Designing a minibinder against a biotin attachment protein

How does a small protein hold a surface where greasy side chains sit among acidic ones? Burying nonpolar groups is favorable, but taking water away from a charge is costly unless a partner replaces it. This is the problem posed by the strands and loops of our target, a biotin attachment protein from Alphaproteobacteria.

The target sequence is: MADSVPLVVPDGLWEEDDAEAVVSAWLYEEGDCVTEGRVICELMVEKVSFDIEAPASGILKIVAKKEVSVSRGDLLAQIEA

The starting binder, 76 residues long, is: SRIIREERGYRIELEPGGLLAVEIRPRELSRDEIEEAFRIIAENAAEEEKRDAERIRRMVLRNMDERSVRFFLRAQ

The two are predicted to dock like this:
Amino acid sequence: MADSVPLVVPDGLWEEDDAEAVVSAWLYEEGDCVTEGRVICELMVEKVSFDIEAPASGILKIVAKKEVSVSRGDLLAQIEA
Amino acid sequence: SRIIREERGYRIELEPGGLLAVEIRPRELSRDEIEEAFRIIAENAAEEEKRDAERIRRMVLRNMDERSVRFFLRAQ
């Protein structure tokens, strides 16, 4: 069975509990092989853009598509080893 | 665009159309260096942007482990 590492919206990006981020970009496509530590996603929250790094190496499975609004802890993608 | 300040770990540019484009790399900076960057941003940002600049300063200081944080503010 393949192991899967979730990529979730970071907990500490903003102060407002009810604020949402938008997925502004995916730098890789569904099914691409990504490397731990590489920037693979960009989020925008309250005018500020943040880089999101891959939590592991493996195959990218996108869950939150570009332009989707997300909240803290929401699943962005899974990395399948 | 015109560079207002560029240091290791942050860059502040004035773009055509009157926007300050800012990139900060918190992992490369101390708290004091981040505070210096925001003093320069405040000196160059429009008055109506100063509340947002202060909010963003707090966001950056909460996220010192971030690789890159980027934003725009209207210039004075």

Every structure and binding outcome here is predicted rather than measured. At the start, the binder's fourth strand runs beside target S49, with V69 against target F50 and F71 against target V48. Its second helix lays I56 and M59 on the same patch and reaches target E15, E46 and K47 with charged side chains. Each variant is made from the running best and compared with it. Residues belong to the binder unless marked as the target's.

1. Could you tell me whether E6->Q + S68->R improves affinity for the target? Yes, predicted affinity improves, and this variant becomes the running best. On the fourth strand, S68 only grazes the target, whereas R68 forms salt bridges with target E42 and D51 and pairs its backbone with the latter. Position 6, on the first strand, makes no lasting contact either way, so the arginine is the likelier contributor, though the swaps arrive together.

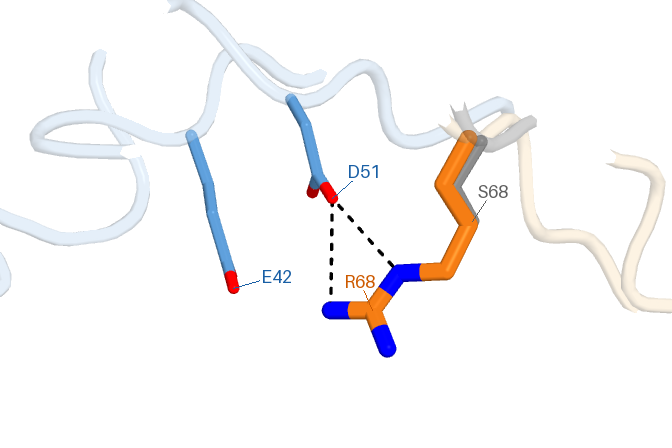
S68->R beside target E42 and D51, with the old side chain gray, the new one orange and target residues blue. These views use one predicted model apiece and draw its polar contacts as dashes; the discussion ignores those that don't recur across predictions.

2. Should N63->G + E66->R + R67->Y go into the affinity-maturation round? No; it seems to undermine predicted binding. In the loop before the fourth strand, G63 gives up a hydrogen bond to the target G12 backbone. R66 leaves target F50 for target P10, D11 and L13, and Y67 rests on target V39 and E53 without arginine's polar bonds. R62 also nears the like charge of target R72. The cost cannot be assigned to one swap.

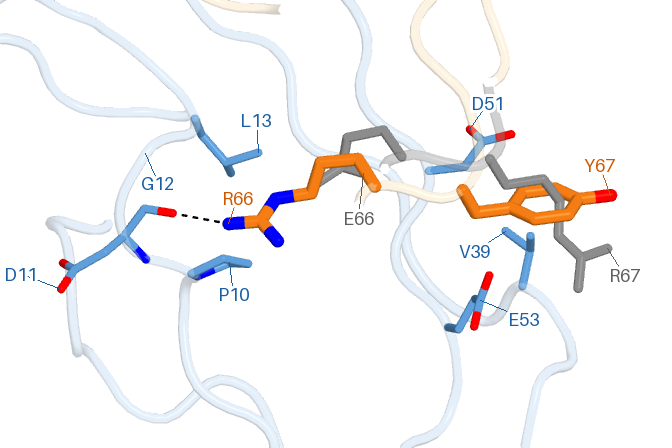
E66->R + R67->Y, with target P10, D11, L13, V39 and E53.

3. How does the R27->Y + E66->F + R67->L variant bind compared with the running best? It is predicted to bind far more weakly. F66 touches target L13 and F50, but loop positions 27 and 67 both lose their salt bridges to target E53. Leaving that acid with neither partner, and a leucine against it, may be the expense.

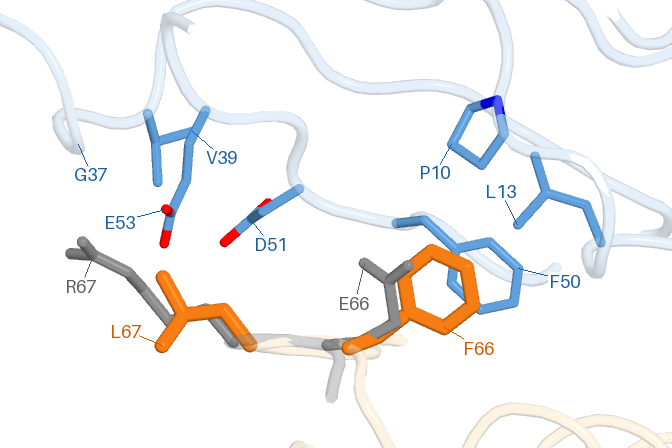
E66->F + R67->L, with target L13, V39, F50 and E53.

4. If the R62->K + R70->W variant were made, would it lose grip on the target? Yes, its modelled grip would loosen greatly. On the helix, R62 bonds to the backbone of target G12 and W14 and pairs with target E15, while K62 merely brushes target G12. On the strand, W70 leans on target D51 but forfeits salt bridges to target E42 and D51 and hydrogen bonds to target S49. Either loss could matter.

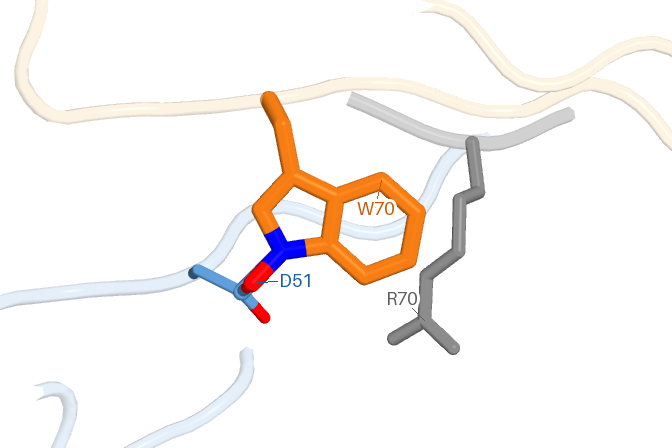
R70->W beside target D51, with the old binder laid onto the new pose.

5. Does R55->E + R58->L reduce the binder's affinity? Yes, it sharply reduces computed affinity. R55 holds both the side chain and backbone of target E46, whereas E55 sets a negative charge beside that acid. Further along the helix, L58 loses touch with target E15. Repulsion at position 55 is a plausible cause, though this pair does not isolate it.

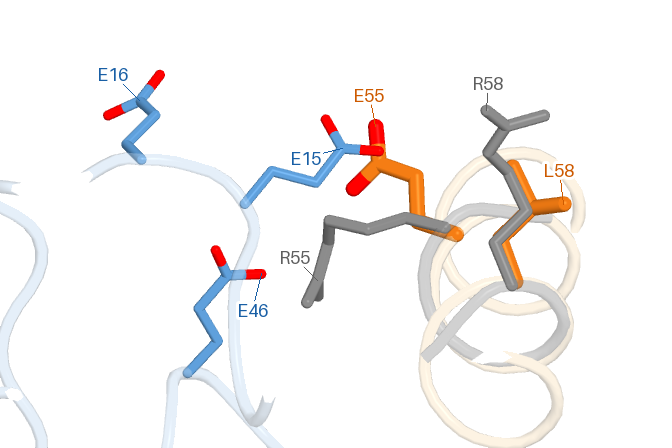
R55->E + R58->L, with target E15, E16 and E46.

6. Suppose someone swapped in R55->A + V69->S: would that be an upgrade for binding? No, the prediction is a large downgrade. The variant has no reliable placement on the target, so its contacts are unknown. Chemically, alanine cannot replace the salt bridge to target E46, and polar serine is a poor substitute for valine against target F50.

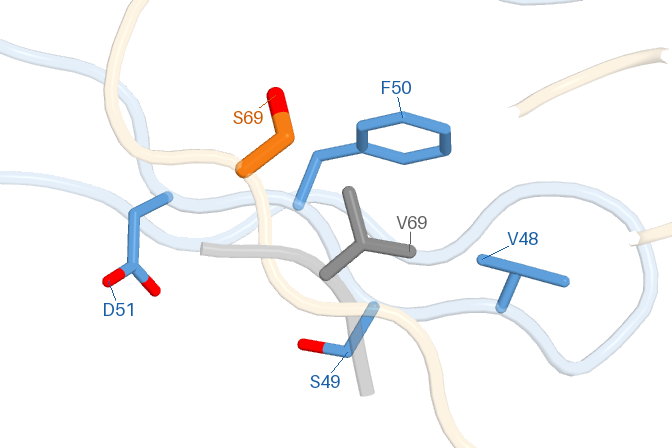
V69->S laid onto the earlier design's pose, with target V48, S49, F50 and D51.

7. Can you say whether R68->H improves affinity? No, predicted affinity drops steeply. Histidine keeps the backbone hydrogen bond and packing with target D51, but the salt bridges to target E42 and D51 vanish. This lone swap suggests that strand pairing is not enough here: the acids seem to need a long, positive side chain, and histidine is shorter and mostly neutral.

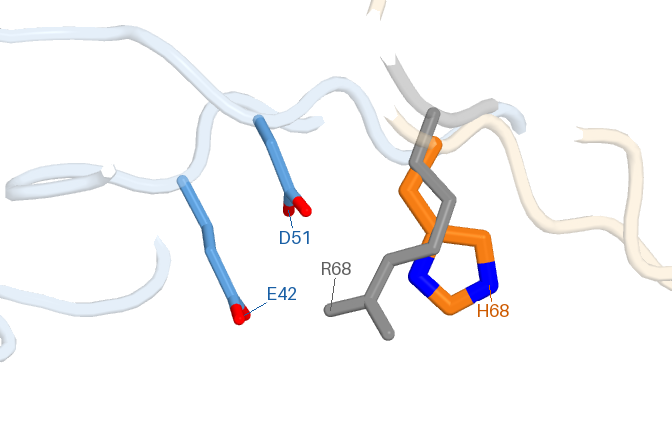
R68->H, with target E42 and D51.

8. Does R67->P belong in the affinity-maturation round? Yes; it seems to boost predicted binding, and it joins the running best. Proline rests against target E53, giving up the salt bridge there and the contacts with target G37 and V39. Its neighbor E66 gains a hydrogen bond to the target D51 backbone. Proline's rigid ring may set the loop in a shape worth more than the lost bonds.

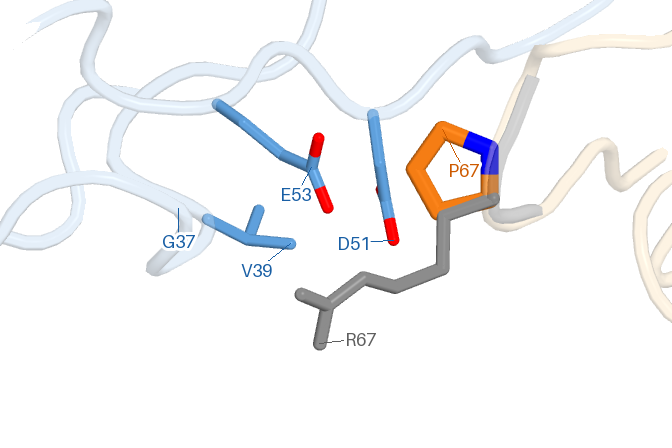
R67->P, with target G37, V39, D51 and E53.

9. How would you describe the binding of E66->L next to the running best? It is expected to bind about as well, and the swap is not kept. Leucine still lies against target F50 but drops the hydrogen bond to the target D51 backbone. A better nonpolar match may roughly repay that loss.

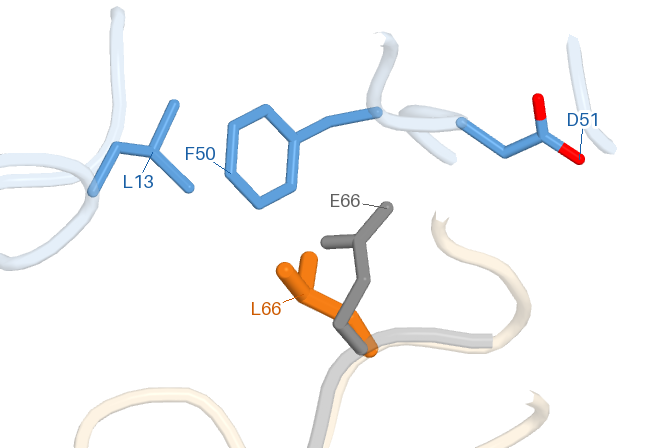
E66->L, with target L13, F50 and D51.

10. Would the E66->D + V69->Y + F72->L variant lose grip on the target? Yes, its predicted grip would loosen severely, and no dependable bound arrangement emerges. In the running best, E66 and V69 both touch target F50, while F72 only skims target K47. Tyrosine may be too large for valine's place, but there are no trustworthy new contacts to confirm this.

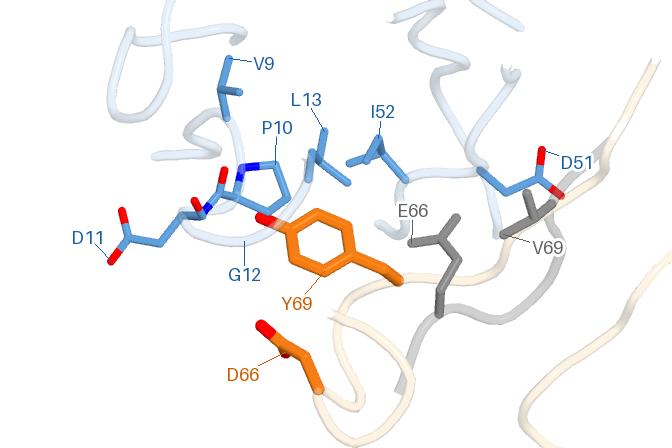
E66->D + V69->Y laid onto the earlier design's pose, with target P10, L13, D51 and I52.

11. Does M59->W lower affinity for the target? Yes, it lowers modelled affinity a great deal. From the helix, methionine fits against target V48 and F50. Tryptophan keeps the former but trades the latter for target W14, and hydrogen bonds from R55 and R68 to the target backbone disappear. The rigid ring probably disturbs a fit that a slim, flexible chain allows.

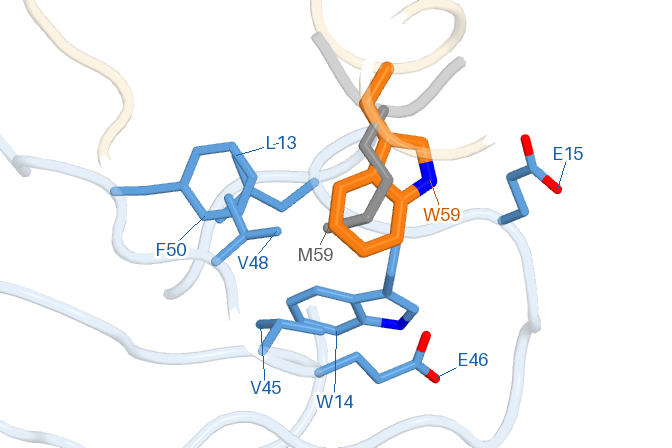
M59->W, with target W14, E46, V48 and F50.

12. Suppose N63->A + E66->L + F72->H were swapped in: would binding get an upgrade? Yes, a predicted upgrade, and all three enter the running best. A63 leaves target G12 and L13 for target F50, and L66 covers target F50 and I52. H72 makes no lasting contact, and positions 55 and 66 lose hydrogen bonds to the target backbone. Since E66->L alone changes little, the gain appears to need at least one companion, perhaps alanine completing a nonpolar cluster.

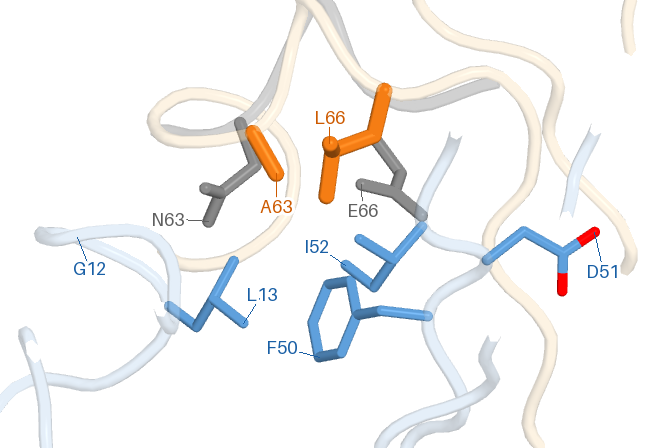
N63->A + E66->L, with target G12, L13, F50, D51 and I52.

13. Could you tell me if R27->I + R55->A + R58->A improves affinity? No, computed affinity falls a long way. The swaps remove salt bridges to target E53, E46 and E15, respectively, and the binder shifts. D52 now pairs with target K47 and R62 with target E15, but these apparently cannot make up for the missing arginines.

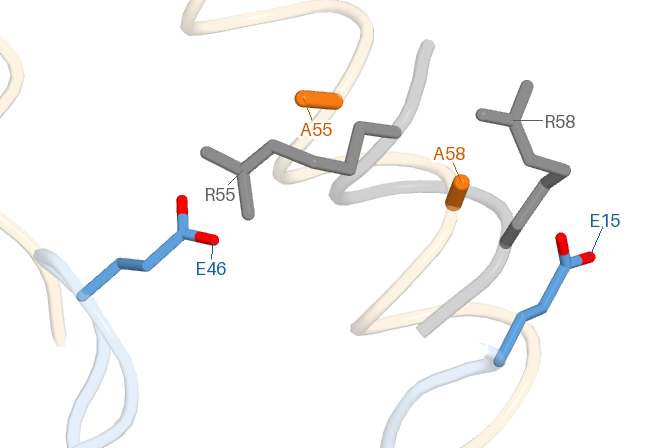
R55->A + R58->A, with target E15 and E46.

14. Should affinity maturation take up R62->T + V69->N? No; it seems to undermine predicted binding badly. R62 bonds to the target G12 backbone and V69 sits against target F50, but the variant's position is too uncertain to show what replaces them. Threonine may lack the reach, and asparagine, like serine earlier, would put a polar group against an aromatic ring.

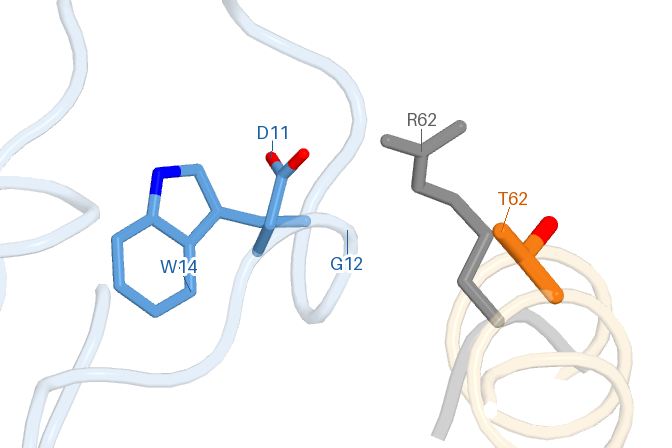
R62->T, with target D11, G12 and W14.

15. How does R58->N compare with the running best in binding? It is predicted to bind much the same, so R58 stays. Asparagine hardly reaches target E15, but R62, one helical turn away, takes over the packing and salt bridge. That handover may explain why this arginine is dispensable.

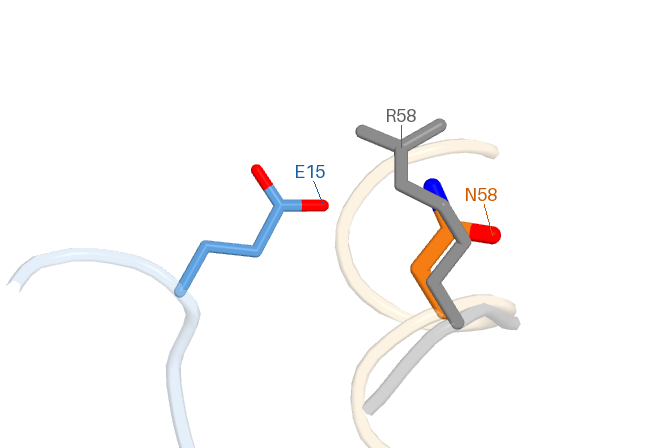
R58->N, with target E15.

16. If R55->Q + A63->W + L66->M were made, would the binder lose grip? Yes, its modelled grip would loosen. Q55 lets go of target E46, W63 lies on target P10 and L13 instead of target F50, and M66 only grazes that phenylalanine. M59 leaves it too, and R70 loses a hydrogen bond to target S49. New salt bridges from E49 and D52 to target K47 seem insufficient compensation.

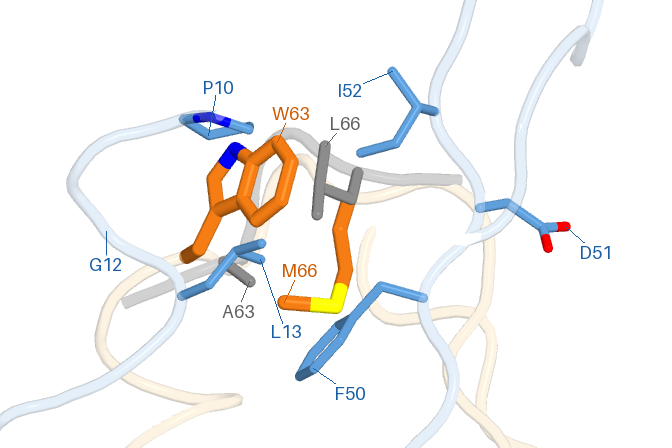
A63->W + L66->M, with target P10, L13, F50 and I52.

17. Does R70->K reduce affinity for the target? Yes, it reduces predicted affinity drastically. Arginine bridges target E42 and D51 and hydrogen-bonds to target S49. With lysine the binder shifts, and position 70 instead meets the target D51 backbone and the charge of target E53. Charge is conserved, so arginine's broad, forked tip is probably what helps keep the strands aligned.

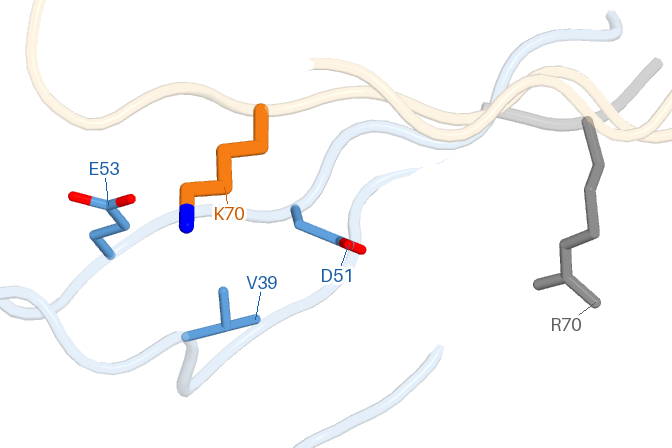
R70->K, with target V39, D51 and E53 and the old binder laid onto the new pose.

The best design overall is variant 12, which carries E6->Q + N63->A + E66->L + R67->P + S68->R + F72->H. Its interface is confidently modelled, and it is predicted to bind far better than the start.

Its sequence is: SRIIRQERGYRIELEPGGLLAVEIRPRELSRDEIEEAFRIIAENAAEEEKRDAERIRRMVLRAMDLPRVRFHLRAQ

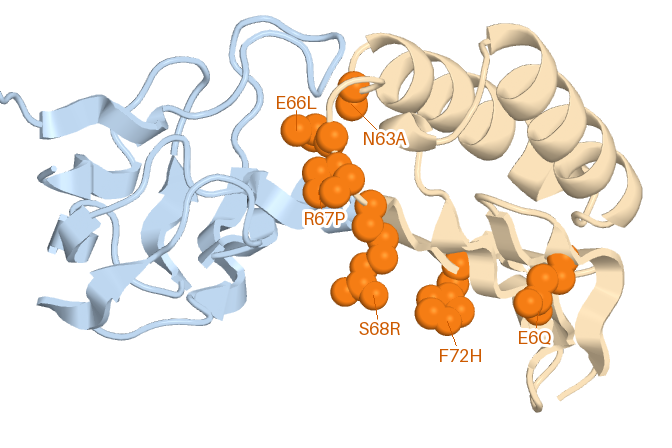
The whole final complex, with the target pale blue, the binder pale orange and side chains that differ from the start as orange spheres.

What does this target want from a binder? The predictions favor a strand that pairs with the backbone of target S49 and D51 and presents R68 and R70 to the acidic patch at target E42 and D51. Beside it, they favor modestly sized nonpolar side chains around target F50, namely M59, A63, L66 and V69, with I56 and F71 on target V48 and proline at loop position 67. At the rim, R27 and R55 appear worth keeping for target E53 and E46, as does R62 for target G12, though none is tested alone. Position 58 tolerates asparagine.

The predictions disfavor histidine at 68, lysine at 70 and tryptophan at 59. On the less direct evidence of combined swaps, they also argue against polar or bulky residues at 69, an acid facing target E46, and stripping several rim arginines at once.